The surface we are looking at belongs to a methylase, and it is made mostly of helices and loops. The binder covers the target's N-terminal stretch, a neighboring helix with both polar and greasy side chains, and a helix and loops from much further along the chain.

Here is the target sequence: MHKDKPFSQACENNKAPILEKLATLFKQPGTILEIGTGTGQHAVHFADRLPHLVWQPTDHPQNAQLCRPWIADSGLANINPPIALNVLDGVWFDLPAIIGAFSANTAHIMVWEEVRAMFLGIGGVLPSNGVFSLYGPFRYGGRHTSESNERFDRSLRAQASHMGIRDIEDLKALGEETGLVLEEDFEMPANNRLLVWRKS

Our starting point is an 83-residue minibinder that meets this surface mainly through its strands and loops: SEEAYDAAAEEGVEIAEEIAEELEATVQVTEVDDPESPVSLFAQLQFPGDDDPDELAGSLMLYIYLTPNEDSDEYDISARWIN

Predicted structure:
Amino acid sequence: MHKDKPFSQACENNKAPILEKLATLFKQPGTILEIGTGTGQHAVHFADRLPHLVWQPTDHPQNAQLCRPWIADSGLANINPPIALNVLDGVWFDLPAIIGAFSANTAHIMVWEEVRAMFLGIGGVLPSNGVFSLYGPFRYGGRHTSESNERFDRSLRAQASHMGIRDIEDLKALGEETGLVLEEDFEMPANNRLLVWRKS
Amino acid sequence: SEEAYDAAAEEGVEIAEEIAEELEATVQVTEVDDPESPVSLFAQLQFPGDDDPDELAGSLMLYIYLTPNEDSDEYDISARWIN
């Protein structure tokens, strides 16, 4: 009876393997900031399975309410109301205090300036030794990890020149500018990665 | 009107299908049944993986907004890519 809710097959496919990693990364109670919550499928799954966490959904103002059907149906008490957050506006100080951050499949859709703003904002609000987990496909030395990622990257670029799979080297340089050090790079199903950035 | 909405929704589906064909992706379009949602339709474009039929190489979501036109019995159509 859920054909009318927004639904992401990608979230359904990746939620379990991502949960496995997040369970090891976020052991202490606290609030996790999510950038680009989308349908809310991740928020519901992770908050349900990690009850010591409070999940803080955020998305672009035009999209911030898209997660409401999934969150409402869940009945969970540890998901905050979504906050409309445009990463470019820099109004990050209105967020609740967080212990960590998470974003999935956002970096290849954003313009580079938005990717930079996301890193800068997360770097500013994370506590010392806090973790930002970033999930998606990435390139290494300008090379894709699979033929299917290469085809996907071509389709992204054909749709919009600002889209595309990002190079890990560019993200590392951005991390240096924003106080985030790449600590782990986990291989994930479907030729994706879970990048773990530590606030120094 | 309901007729104008249905016509705009049908056009939104055609737009999503045309984009998916151009990108060589499969597409599934669903109508959102939430009167408080700003999104009327969402289209999930899926790109095939290398070998596993259940594996996605990637996906794109296109959110389609059908907004009543104040001056006519028509709907304006706009769309936005999301994760």

All the structures and binding effects that follow come from computation, not measurement. Each design makes one substitution in the best binder so far, which we will call the incumbent, and is compared with it.

We begin with G58Q, whose predicted interface is likely better than that of the starting binder. Gly58, in the binder's third strand, only grazes the target's Phe152. Glutamine rests against that ring and hydrogen-bonds to the target's Asn149, Asn192 and the backbone of Ala190. Nearby, binder Leu56 gains packing, while binder Gln44 and Glu55 each lose a hydrogen bond. An amide can both donate and accept, which probably suits this polar patch. G58Q becomes the incumbent.

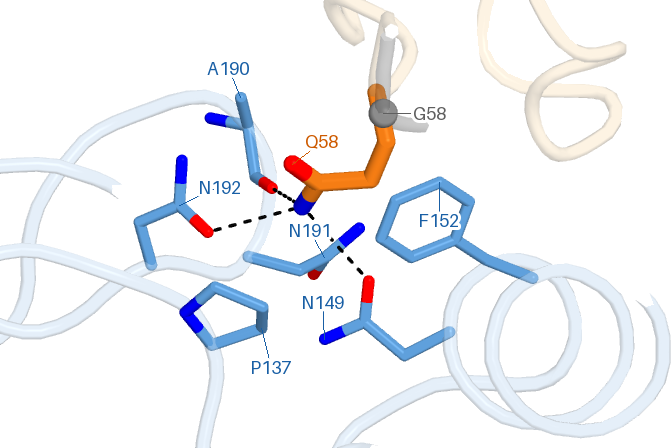
G58Q, with the old residue in gray, the new side chain in orange, and target residues including Asn149, Phe152, Ala190 and Asn192 in blue. Dashes in these pictures mark polar contacts in a single prediction; the text counts only contacts that most of the models share.

For F42Y, the computed binding call is unchanged. Phe42, in the binder's second strand, lies against the target's Lys5 and Pro6. Tyrosine lies against Pro6 and Phe7 and hydrogen-bonds to the Phe7 backbone. Meanwhile, binder Asp33 loses its backbone bond to target Asp4, so gains and losses may cancel. We keep phenylalanine.

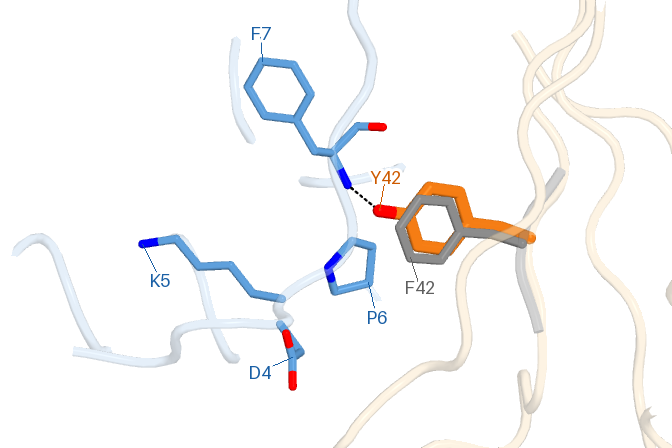
F42Y beside target residues Asp4, Lys5, Pro6 and Phe7.

Q58W seems to hurt predicted binding. Tryptophan finds plenty to lean on, namely the target's Pro137, Asn149 and Phe152, but the glutamine's hydrogen bonds to Asn149, Asn192 and Ala190 are gone. I infer that filling this space is not enough, and that its polar groups need partners. Gln58 stays.

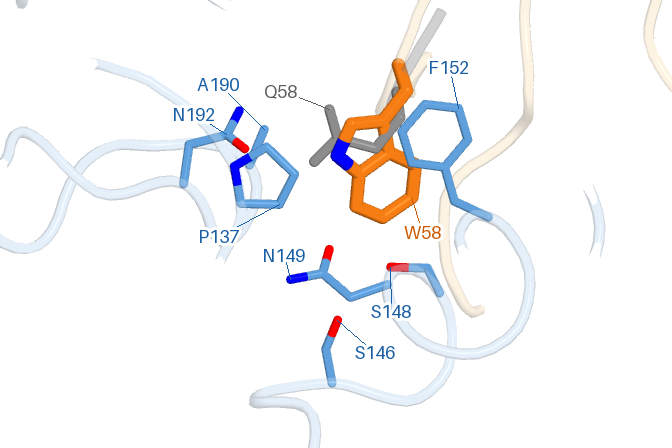
Q58W among target residues Pro137, Asn149, Phe152, Ala190 and Asn192.

E36Q may leave the binder about as potent as the incumbent, according to the prediction. Glu36 sits in a binder loop and here makes only glancing contact with the target's Arg68. Glutamine settles against that arginine and hydrogen-bonds to it, but gives up the complementary charge. That could be an even trade, and Glu36 remains.

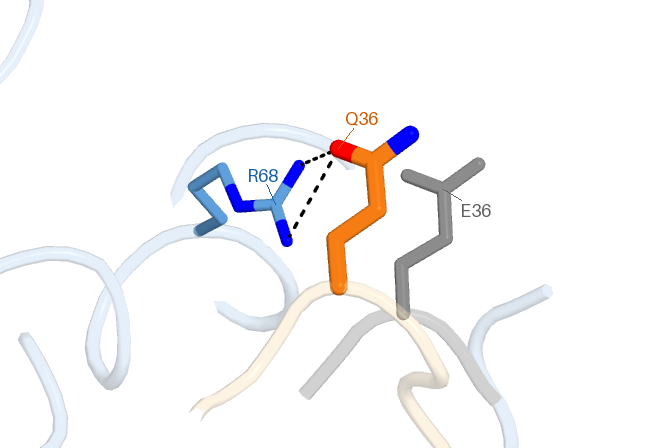
E36Q next to the target's Arg68.

Looking at S59T, the modelled verdict is neutral. Ser59, in the binder's third strand, just brushes the target's Ala10 and Phe152. Threonine, with its extra methyl group, makes firmer contact with Ala10. So small a patch is apparently too little to matter, and the incumbent stands.

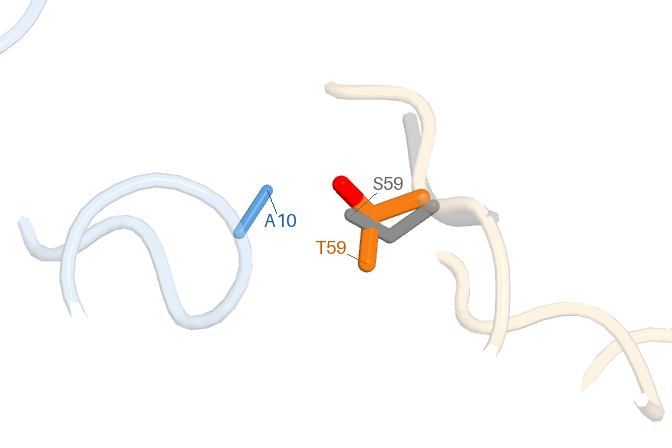
S59T with the target's Ala10.

The L23I variant is predicted to be inconsequential. In the binder's first helix, leucine and isoleucine both touch the target's Ser155, and both hydrogen-bond to it through their own backbone. Moving the branch point of the side chain preserves this arrangement, which probably explains the tie. Leu23 is retained.

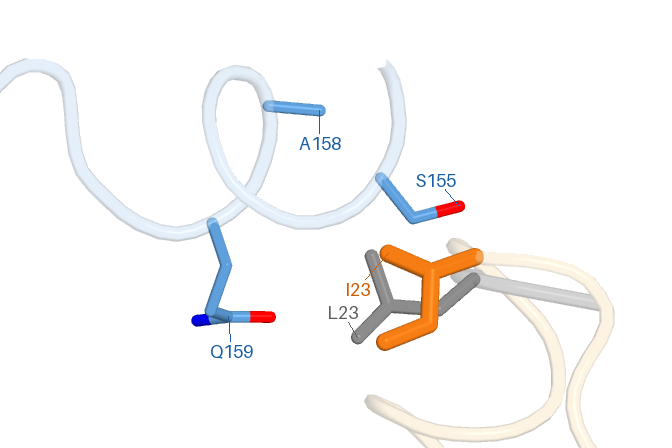
L23I near target residues Ser155, Ala158 and Gln159.

With F47W, the computed interface is likely on a par with the incumbent's. Phe47, in the binder's second strand, covers Phe152 and Ser155 on a target helix. Tryptophan covers the same pair and adds a hydrogen bond to Ser155. Such a bond may merely replace one to water, so either aromatic ring seems adequate. We stay with Phe47.

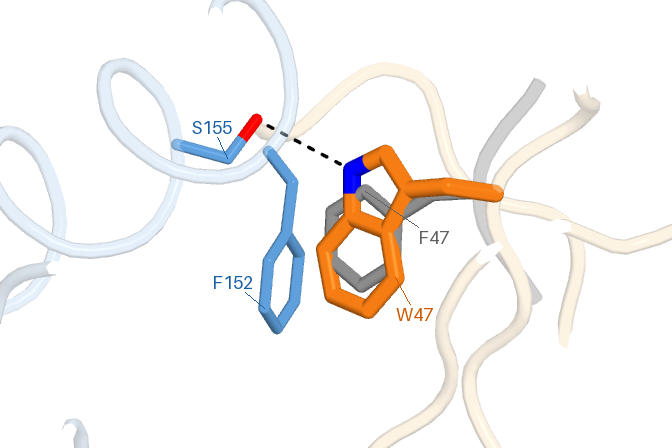
F47W against the target's Phe152 and Ser155.

For Q46S, the call is no change in predicted binding. Gln46, also in the binder's second strand, scarcely reaches the target's Gln9, and the shorter serine has no lasting contact at all. There was presumably little to lose, and the substitution is not carried forward.

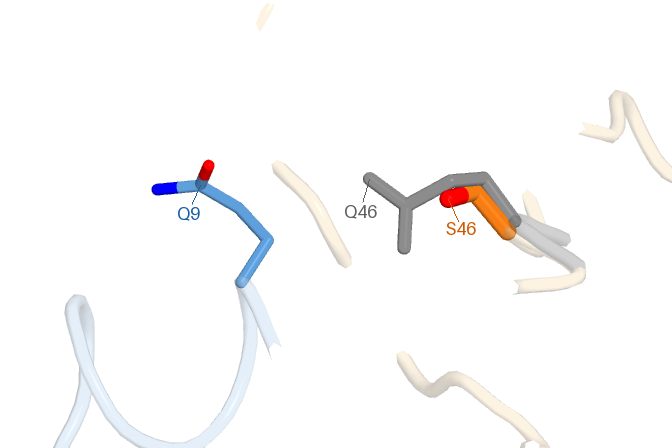
Q46S and the target's Gln9.

F47A appears to harm binding in the model. Cutting this binder side chain back to a methyl group removes its packing against the target's Phe152 and Ser155, leaving only a faint touch on Phe152. Put that beside the tryptophan result, and the position seems to need a broad side chain to cover the helix. Phe47 keeps its place.

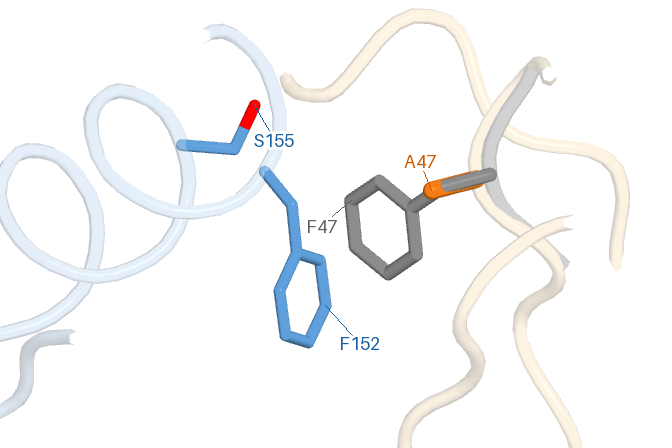
F47A with target residues Phe152 and Ser155.

L56D may give a binder of much the same predicted potency. Leu56, in the loop before the binder's third strand, leans on the target's Asn13 and Ala190. Aspartate holds no stable contact, and binder Glu55 also loses a hydrogen bond to target Asn191. The contacts do not explain why these losses are tolerated. We keep leucine.

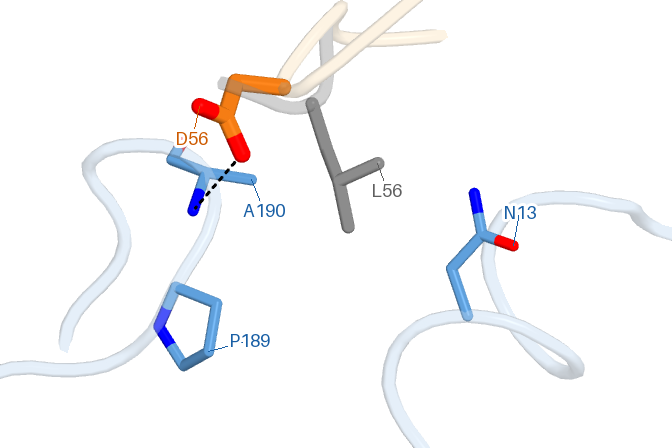
L56D near target residues Asn13, Pro189 and Ala190.

When we look at F42W, the computed binding verdict is neutral. The binder's phenylalanine touches the target's Lys5 and Pro6, whereas tryptophan, despite its size, touches only Pro6. All three aromatic residues tried here reach that proline and rank alike, suggesting that any of these rings will serve. The incumbent is unchanged.

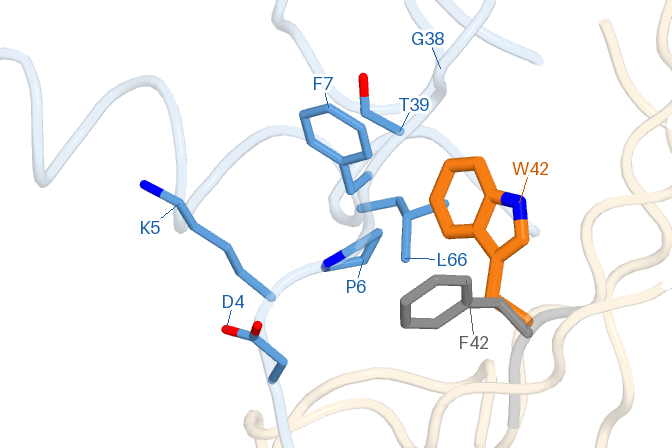
F42W with target residues including Lys5, Pro6, Phe7, Thr39 and Leu66.

The Q44E variant comes out as beneficial for predicted binding. Gln44, in the binder's second strand, already rests on the target's Ser8 and Gln9 and hydrogen-bonds to the Gln9 backbone. Glutamate keeps all that and adds bonds to Ser8 and the backbone of Ala10. A target helix begins here, and the free backbone NH groups at the start of a helix welcome a negative charge, which plausibly accounts for the gain.

The surroundings shift too. Binder Phe42 picks up the target's Thr39 and Leu66, and binder Thr30 exchanges the target's His2 and Lys3 for Pro6. The incumbent is now Q44E/G58Q.

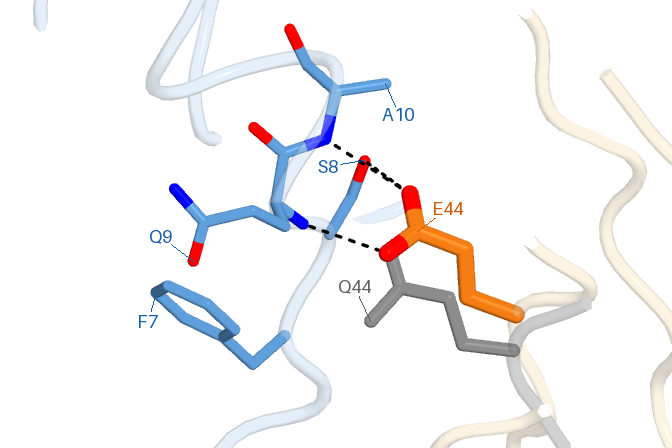
Q44E beside target residues Phe7, Ser8, Gln9 and Ala10.

With A57V, the modelled interface is probably equal to that of the new incumbent. Ala57, in the binder's third strand, skims the target's Ser148, Ala190 and Asn192, while valine sits properly against Ala190. Elsewhere, binder Tyr63 gains a hydrogen bond and binder Asp50 and Arg80 each lose one, perhaps offsetting the added packing. Alanine stays.

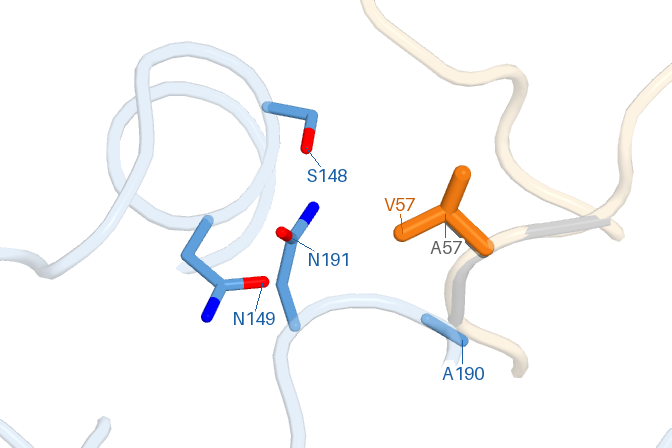
A57V among target residues Ser148, Asn149, Ala190 and Asn191.

For I82G, the call is improved binding, as computed. Ile82, in the binder's fourth strand, presses on the target's Asn63. Glycine gives that up and only grazes the target's Ile109. However, the binder's terminal Asn83 gains packing against target Asn105, and binder Glu36 against target Arg68.

Removing a bulky, branched side chain may let the end of the chain settle more comfortably, although the contacts alone do not establish that. We carry Q44E/G58Q/I82G forward.

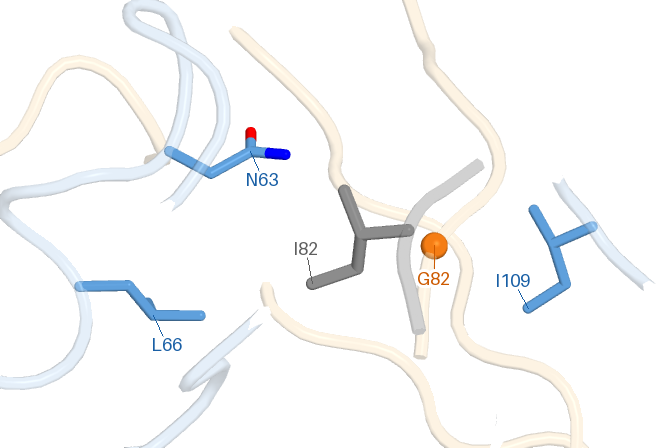
I82G with target residues Asn63, Leu66 and Ile109.

Y65R seems not to matter for predicted binding. Tyr65, in the binder's third strand, lies on the target's Gln62 and hydrogen-bonds to Asn63. Arginine finds no consistent partner, and binder Arg80 loses its hold on the target's His60 and Gln62. New packing may compensate, with binder Pro38 meeting target Gln62 and Asn63, and binder Asp34 meeting target Pro69. Tyr65 remains.

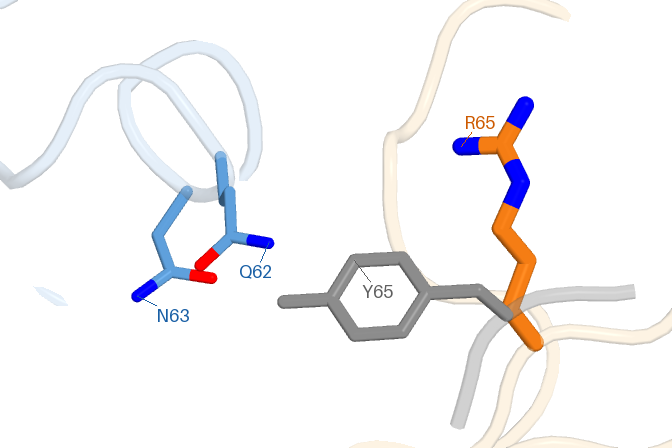
Y65R near the target's Gln62 and Asn63.

E31Q may make the binder neither more nor less potent, going by the model. Glu31, in the binder's first strand, runs alongside the target's Met1 and Lys3 and pairs with Asp4 backbone to backbone. Glutamine does the same, so the charge appears dispensable. We keep the incumbent.

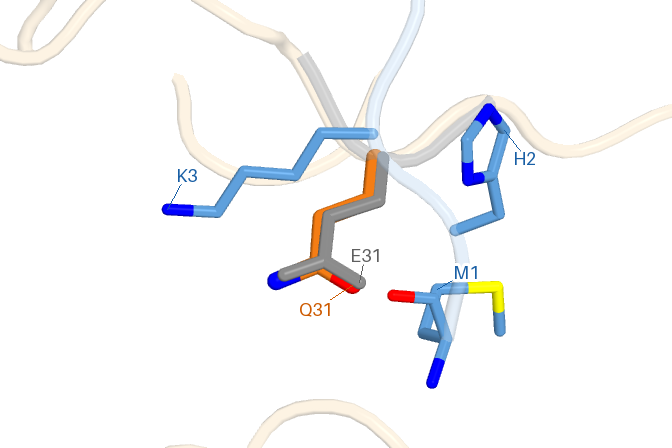
E31Q alongside target residues Met1, His2 and Lys3.

Turning to E31V, the verdict on predicted binding is neutral. Valine also preserves the contacts with the target's Met1, Lys3 and Asp4, although binder Val32 slips off target Leu66. Charged, polar and greasy side chains thus perform alike, probably because the main chain does much of the work here. Glu31 stays.

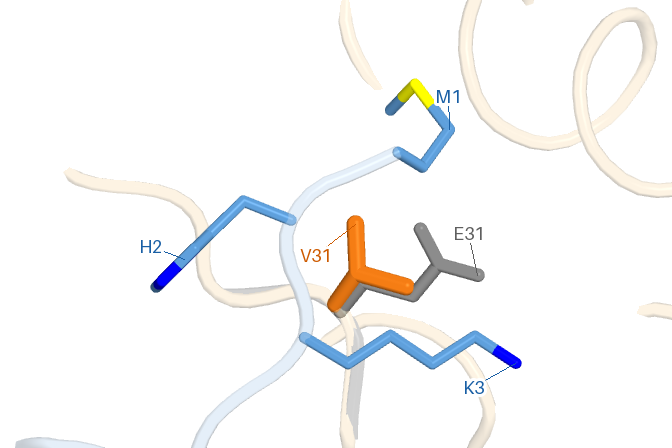
E31V alongside target residues Met1, His2 and Lys3.

The D33H variant is computed to be of little consequence. Asp33, in a binder loop, touches the target's Lys3 and Asp4 and shares a backbone hydrogen bond with Asp4. Histidine still hydrogen-bonds to Asp4 but loses the packing. Other contacts with the target's N-terminus fall away, while binder Ser37 and Pro38 pick up target Gln65 and Gln62, respectively. This looks like a redistribution of contact, and Asp33 is retained.

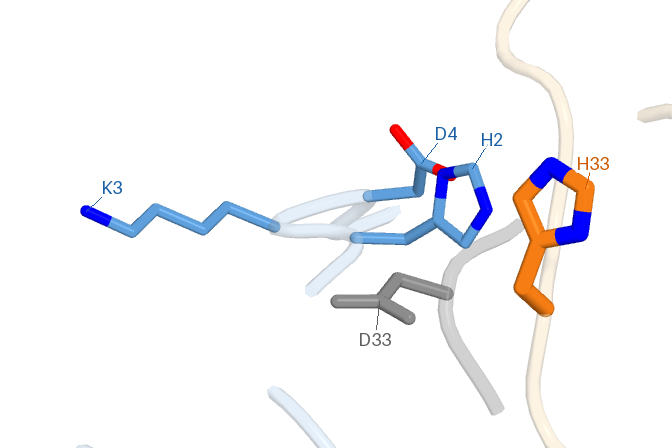
D33H near target residues His2, Lys3 and Asp4.

The best design overall is therefore Q44E/G58Q/I82G. It ranks far above the starting binder in predicted binding, and its interface is modelled with confidence.

Here is its sequence: SEEAYDAAAEEGVEIAEEIAEELEATVQVTEVDDPESPVSLFAELQFPGDDDPDELAQSLMLYIYLTPNEDSDEYDISARWGN

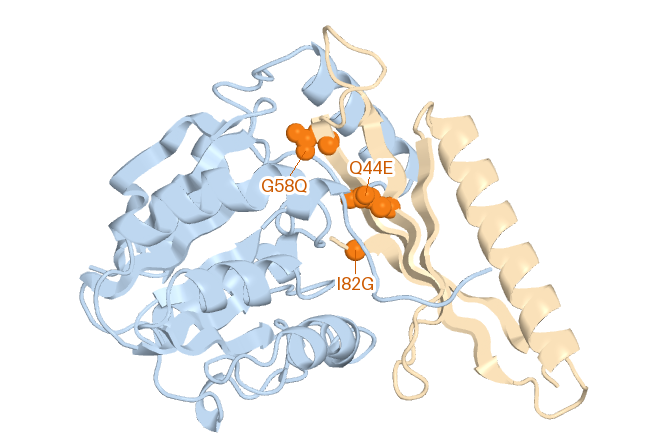
The whole final complex, with the target in pale blue, the binder in pale orange and the Q44E/G58Q/I82G substitutions as orange spheres.

So what does this target want from a binder? The predictions favor well-matched polar groups at two places. At binder position 58, they favor glutamine, which bonds to the target's Asn149, Asn192 and Ala190 backbone. At position 44, they favor glutamate, facing the start of the target helix around Ser8, Gln9 and Ala10. They also favor a large aromatic at 47, over the target's Phe152 and Ser155, and glycine rather than isoleucine at 82, beside the binder's terminal asparagine.

Around these, the final model has an aromatic at binder position 42 on target Pro6, where all three rings tried do equally well. It also places binder Leu60 against target Ile109 and Leu156, and binder Asp50 in a salt bridge with target Arg151, though neither was tested by substitution.

The things to avoid, on these predictions, are stripping the ring from position 47 and leaving position 58 without its hydrogen bonds, whether with glycine or with bulky tryptophan. Nor should we expect every added hydrogen bond to pay, since those at binder positions 36, 42 and 47 leave predicted binding about where it was.